# Interface mutations in a nanobody directed at elongation factor 1-beta

The target was elongation factor 1-beta from Methanococcales.

Target sequence: MATVIAKIKAMPTSPEINKETLKESLKELVEKFGAKCRGVIDEPLAFGLYSVFIMVEMEEQEGGMDPIEEAMNALDDVESAEVVELSLV

Starting nanobody, numbered sequentially rather than by an antibody scheme: QWQLVESGGGLVQAGGSLRLSCTASGFTVRILFMGWYRQTAGNEREWVAFINTRGRTNYADSVEGRFTISRDNAKNTVYLQMNSLKPEDTAVYYCAALALIPGDYDDELYWGQGTPVTVSS

Folding the sequences together gives this model.
């Protein structure tokens, strides 16, 4: 049984979106998929925007992180979400 | 080779209007946001307005209600309509594009050469 850890980078649609609210929304989303949030941070970006990086842990399965990534991209407050690092444990 | 080509700056009386444009070409990566910064002497650049590929607009408080950003996706061009200009809007205006590089930790912010705007009282 292999554990997958992914770092997912998400960007909000607007600088007015509260970063802590977005971080919590992303955490709740990954937990609804049965994954564990190992941590979440934010960094300044541009245009007053920030990026959020969330570390997601789940058991290896078909489709990998694609369902989570697709769900994040469907959020109204998310402009873009993509996996930027992927590891097996 | 990528380019951001700006036009539309100049001298205008307070209360007047100017329209800036910026055309992006030669980018091999996806541009998520395009917009404008401005810079006065001795200060850091500050963002003014930006727009995403779907047309969602964002404005700094100092210009909201007076400036309008728009995009022509077919031409890869953004416009900044600046109305009710004030002397404090005097600055060099820079077109900027934020591009997403897939699988990369770092995004890149691309800059135009800048176009000066002077608003006289």

All structures and binding outcomes described here were computed, and none was measured experimentally.

## CDR2 and its neighbouring loops

The first mutant was F50->Y + R56->K. Binder F50 had rested against target P15, F47 and L49, while R56 had hydrogen-bonded to target T13. The pair was predicted to make the nanobody a far looser binder than the starting design. Y50 kept the same neighbours, but K56 only grazed target T13 and S14. The lost bond, or a hydroxyl placed in nonpolar surroundings, may have been responsible.

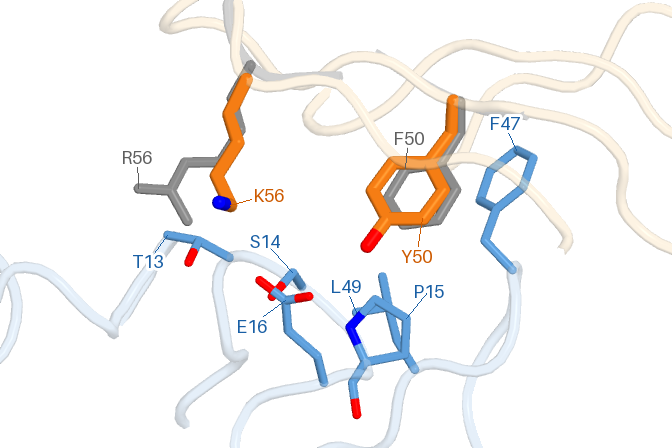
F50->Y + R56->K near target T13, P15, F47 and L49, with old side chains gray, new ones orange and target residues blue. In every panel, a dashed line is a polar contact in that particular model; the discussion ignores those that don't recur across predictions.

In L32->F + G103->L, the original leucine had contacted target M11 and S80, and the glycine backbone had bonded to target E82. Predicted binding deteriorated sharply. Neither replacement held a stable contact, and binder L100 left target E82, suggesting that one or both larger side chains fitted poorly.

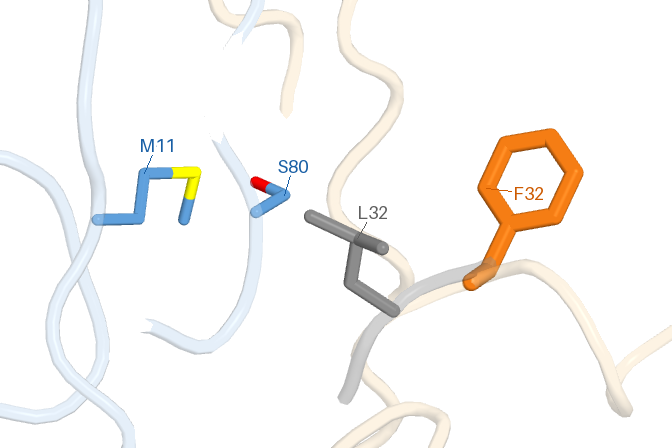
L32->F beside target M11 and S80.

L32->V + L98->T shortened the same leucine and another that had lain against target L45 and A46. In modelled binding, this mutant was inferior to the starting design. V32 retained only target M11, and T98 scarcely reached target A46 and F47. The shorter, beta-branched side chains probably covered this surface less fully.

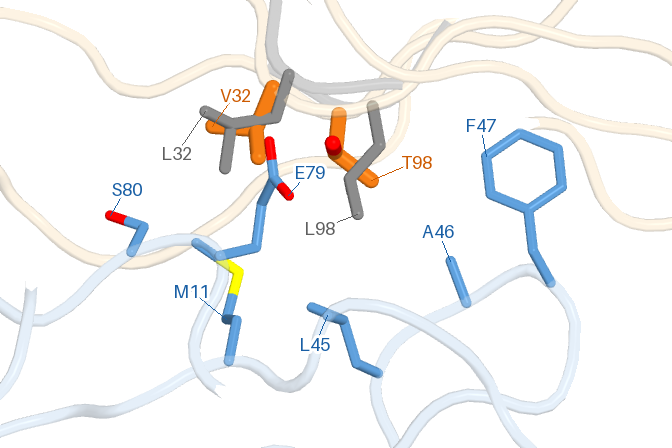
L32->V + L98->T with target M11, L45, A46, F47 and S80.

N58->H + P102->N replaced an asparagine that had bonded to target S14 and touched P15, and a proline in marginal contact with target E82. A looser binder than the starting design was predicted. H58 bonded instead to the backbone of target T13, binder R56 lost its packing there, and N102 found no lasting partner. Histidine may have displaced its neighbour, or removing proline may have loosened CDR3.

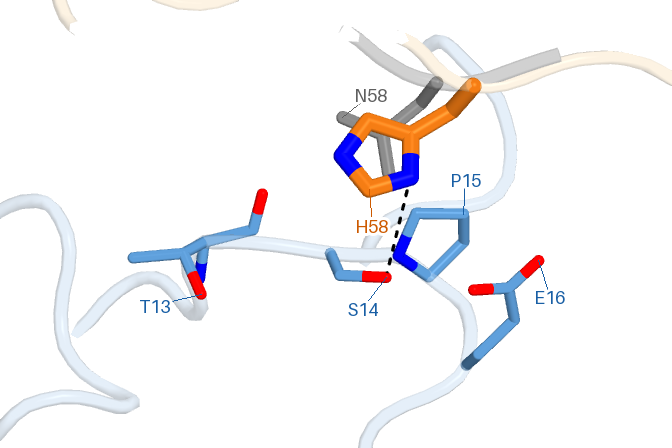
N58->H alongside target T13, S14, P15 and E16.

N52->S + T53->S altered an asparagine bonded to target E79 and a threonine without a stable contact. Computed binding improved, and this mutant became the best design so far. Both serines hydrogen-bonded to target E79, S53 through its backbone as well. Binder R54 exchanged its salt bridge with that glutamate for bonds to the target backbone at N73 and L75. Smaller polar residues may have let CDR2 settle closer, although their separate contributions were unresolved.

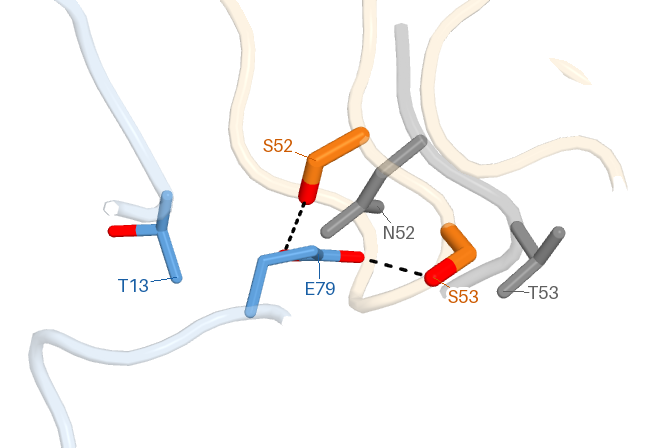
N52->S + T53->S with target T13 and E79.

## Residues around target F47 and E79

F33->Y + R54->K + L100->I was built on the double-serine design. F33 had touched target T13, F47, L49 and E79; R54 had bonded to target N73, L75, V78 and E79; and L100 had leaned on target E82. In predicted binding, the mutant was far inferior to the best design so far. Y33 gained a bond to the backbone of target P12, but K54 lacked the bond to target L75, and I100 withdrew from target E82. These losses may have contributed.

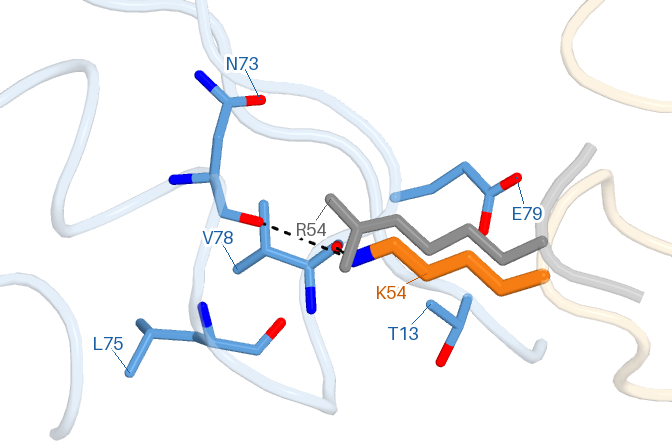
R54->K among target T13, N73, L75, V78 and E79.

F33->Y + R54->K changed the same neighbours of target E79 while leaving binder L100 intact. This too was predicted to bind far more loosely than the double-serine design, so the decline did not require isoleucine. Y33 again bonded to target P12, and K54 preserved the arginine's hydrogen-bond partners. Binder N58 lost its packing on target S14, but the contacts did not readily explain so large a decline.

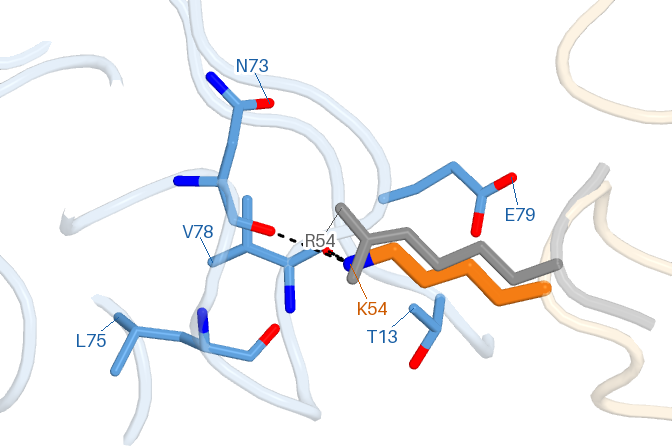
R54->K with target N73, L75, V78 and E79.

R54->N + A96->S shortened that backbone-binding arginine and added a hydroxyl to an alanine adjoining target F47. Modelled binding deteriorated greatly. S96 stayed against target F47, whereas N54 hardly reached target E79, to which binder S52 and the S53 backbone also lost their bonds. Asparagine was probably too short to anchor CDR2 to the target backbone.

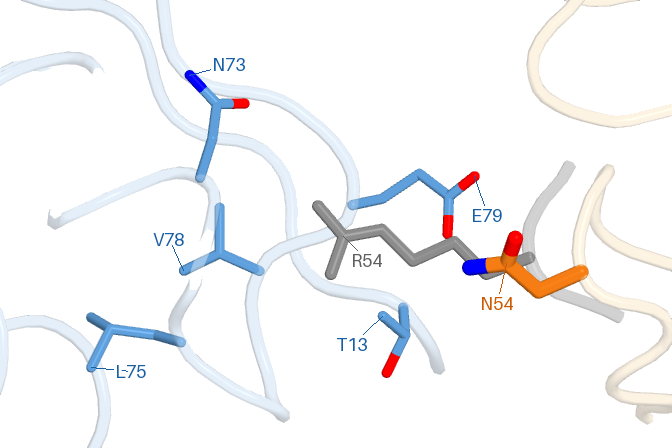
R54->N facing target N73, L75, V78 and E79.

## CDR3 and the strand bearing target K9

G35->N + Y105->L replaced a glycine lying just within reach of target F47 and a tyrosine that had covered target K7, F53 and V84 while its backbone bonded to target K9. The mutant was predicted to be a far inferior binder to the best design so far. The complex could not be modelled reliably, leaving no contacts from which to infer a cause.

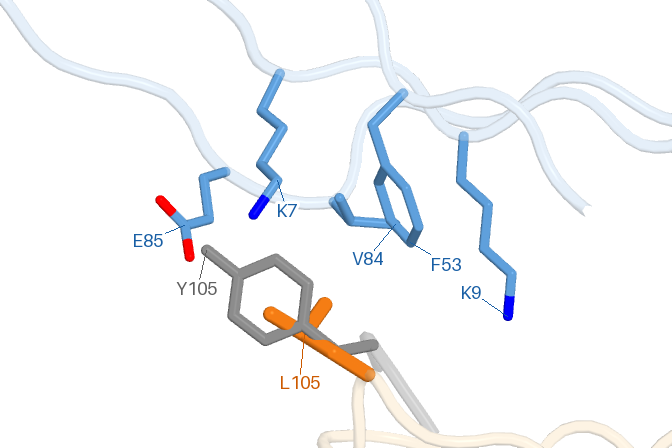
Y105->L with target K7, K9, F53, V84 and E85.

In G103->K + D106->Y, the glycine had supplied a backbone bond to target E82, and the aspartate had only brushed target K9. The computed result was a looser binder. K103 made no persistent contact, Y106 remained peripheral, and binder D104 and Y105 lost their backbone bonds to target K9. As with the earlier leucine, a side chain at position 103 may have disturbed a loop shape that glycine allowed.

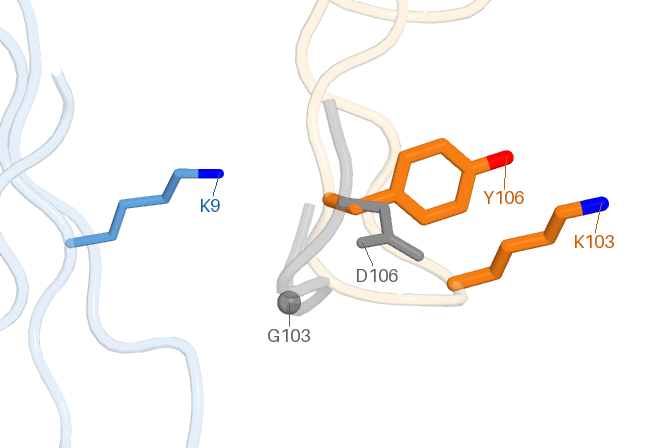
G103->K + D106->Y near target K9, with the old binder laid onto the new pose.

F33->Y + R54->K + D107->T combined the earlier pair around target E79 with replacement of an aspartate that had formed a salt bridge to target K9 and touched L45. Predicted binding improved, and all three mutations were carried forward. T107 packed against target M11 and L45, Y33 and K54 bonded to the target backbone, and binder R30 and R56 gained salt bridges to target E82 and E16, respectively.

Because the pair alone had fared badly, D107->T accounted for the reversal in this background, although it was never tested by itself. Threonine's methyl group plausibly suited the nonpolar patch better than a carboxylate did.

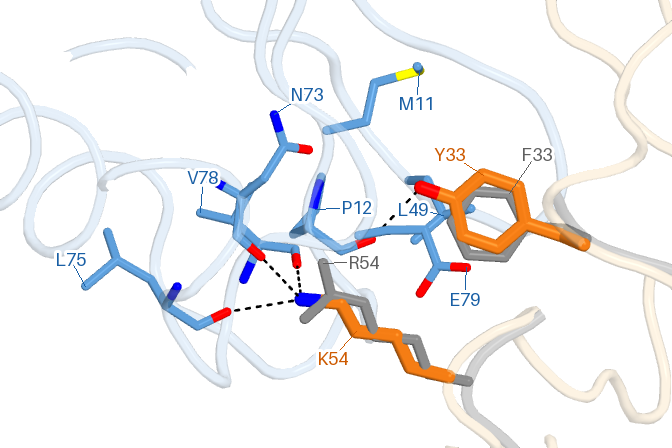
F33->Y + R54->K with target M11, P12, L49, N73, L75, V78 and E79.

## CDR1 and target P12, S80 and E82

R30->K + Y33->N was made from this new design. R30 had engaged target S80 and E82, while Y33 had bonded to target P12 and lain against F47, L49 and E79. In computed binding, the mutant was far inferior to the best design so far. K30 had no regular partner, and N33 kept only target F47. Loss of either the salt bridge or the ring's broad contact could have explained the decline.

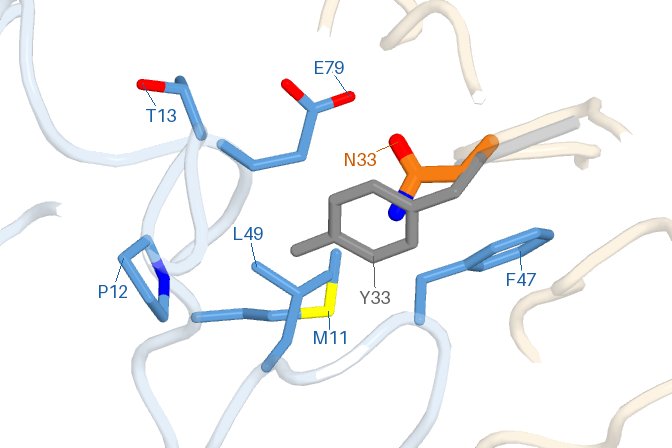
Y33->N amid target P12, F47, L49 and E79.

R30->N + Y33->Q placed amides at the same positions, previously bonded to target E82 and P12. Again, a much looser binder was predicted. Q33 reached target F47 and L49 but not P12, N30 was disengaged, and binder S52 and K54 lost bonds to target E79. A flexible amide seemed a poor substitute for the ring, though both mutants also lacked R30.

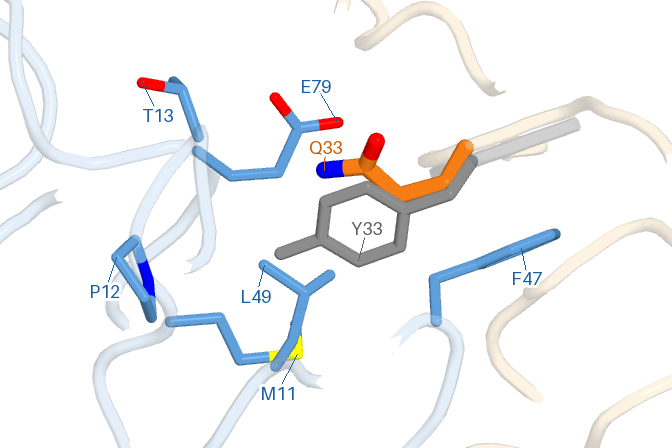
Y33->Q amid target P12, F47, L49 and E79.

## Contacts along the target's strands and adjoining loops

L100->I + Y105->H + T107->R altered CDR3. L100 had touched target E82, Y105 had contacted target K9, E82 and V84, and T107 had sat against target M11 and L45. Expected binding deteriorated steeply. I100 and H105 made only glancing contacts, and R107 made none that lasted. A long, charged residue probably suited the nonpolar patch poorly, but any of the mutations could have contributed.

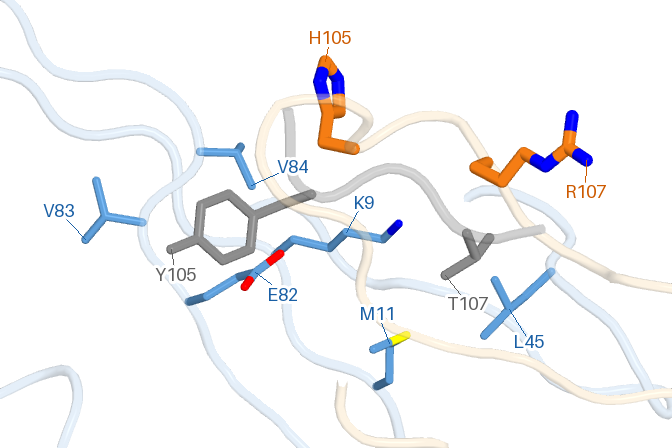
Y105->H + T107->R with target K9, M11, L45, E82 and V84.

L32->I + D106->Y changed the leucine on target M11 and S80 and the aspartate at the fringe of target K9. Predicted binding was inferior to that of the best design so far. I32 kept target M11 but traded S80 for E79, Y106 added little, and binder R56 lost its salt bridge to target E16. Leucine's shape may have mattered, although neither mutation was isolated.

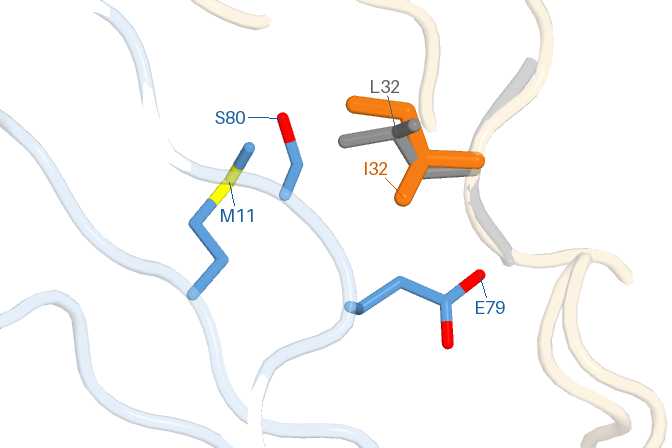
L32->I beside target M11, E79 and S80.

S53->T + Y105->E replaced a serine bonded to target E79 and the tyrosine lying over target E82 and V84. The pair was modelled as making a far looser binder. T53 preserved the serine's bonds. E105 formed a salt bridge with target K7 but approached target E85, and binder R30 and R56 lost their salt bridges. Repulsion from the acidic strand may have outweighed the new charge pair.

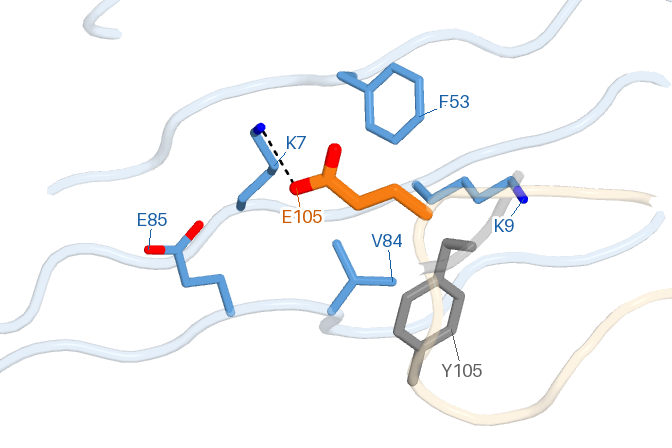
Y105->E with target K7, K9, F53, V84 and E85, the old binder being laid onto the new pose.

M34->I + Y105->F changed a methionine that had skimmed target F47 and removed the hydroxyl from the same tyrosine. Computed binding improved, making this the best design so far. I34 remained marginal, while F105 kept the backbone bond to target K9 and the packing on target E82 and V84. Binder R56 bonded to target T13 and gave up E16. The hydroxyl appeared dispensable, but the contacts did not reveal which mutation produced the gain.

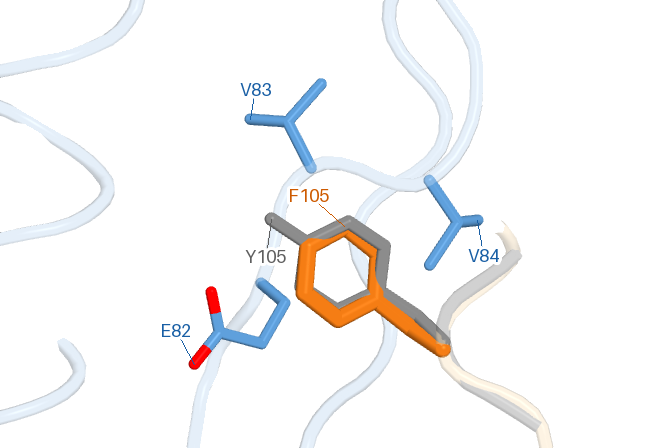
Y105->F against target E82, V83 and V84.

R30->E + L98->I, made on that background, reversed the charge of the residue paired with target E82 and reshaped the leucine on target L45, A46 and F47. In predicted binding, the mutant was far inferior. I98 kept the same partners, whereas E30 no longer engaged the target. Replacing attraction to target E82 with a like charge was therefore the more plausible cause.

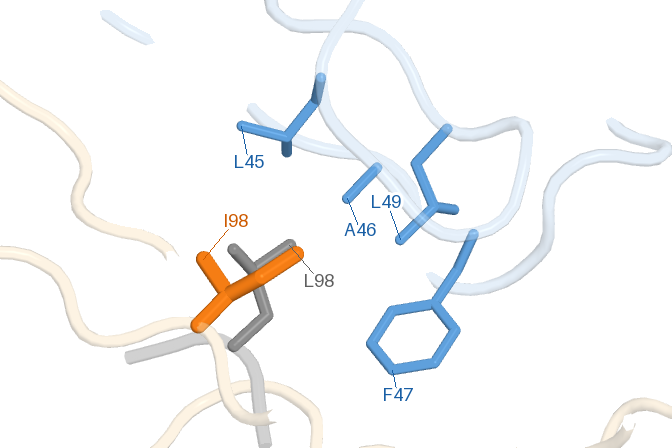
L98->I with target L45, A46, F47 and L49.

S52->Q + L109->I replaced a serine bonded to target E79 and a leucine resting on target A46. The mutant was expected to bind far more loosely than the best design so far. Q52 still bonded to target E79 and also touched T13, but binder K54 lost bonds to target L75 and E79, and I109 scarcely met target A46. The longer glutamine may have crowded CDR2 out of position.

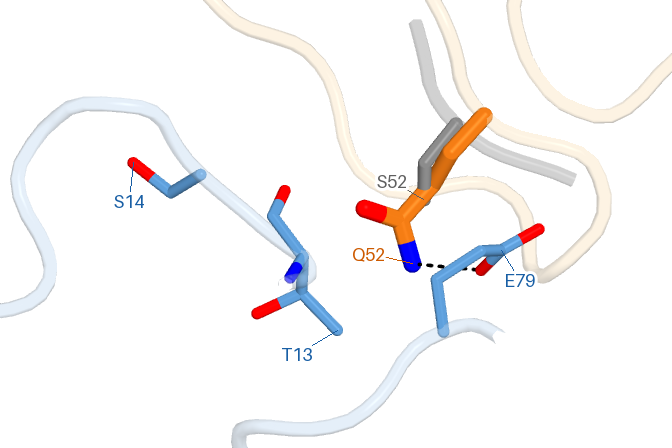
S52->Q near target T13, S14 and E79.

## The interface as a whole

The best design overall carried F33->Y + M34->I + N52->S + T53->S + R54->K + Y105->F + D107->T. Its interface was modelled with confidence, and it was predicted to bind far better than the starting nanobody.

Final sequence: QWQLVESGGGLVQAGGSLRLSCTASGFTVRILYIGWYRQTAGNEREWVAFISSKGRTNYADSVEGRFTISRDNAKNTVYLQMNSLKPEDTAVYYCAALALIPGDFDTELYWGQGTPVTVSS

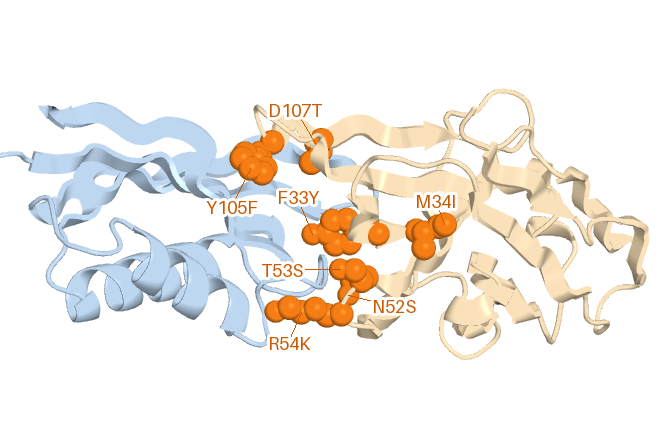
The final complex, with the target pale blue, the binder pale orange and side chains that differ from the start as orange spheres.

The predictions favored a binder that surrounded target F47 with aromatic residues at positions 33, 37, 47 and 50, and that offered hydrogen bonds to target E79 from small serines at 52 and 53. A long, basic side chain at 54 reached the target backbone at N73, L75 and V78, while binder R56 and N58 held target T13 and S14. Along the target's strands, the preferred binder residues were arginine at 30 opposite target E82, leucines at 32, 98, 100 and 109, phenylalanine at 105 over target V84, and threonine at 107 against target M11 and L45. The binder pair Y33 and K54 was favored only in the company of T107.

The predictions argued against amides at binder position 33, a short residue at 54, a long one at 52, acids at 30 or 105, arginine at 107, and replacement of G103 or the interface leucines. Since these mutations were tested in combination, each preference remained an inference about a residue in its particular surroundings.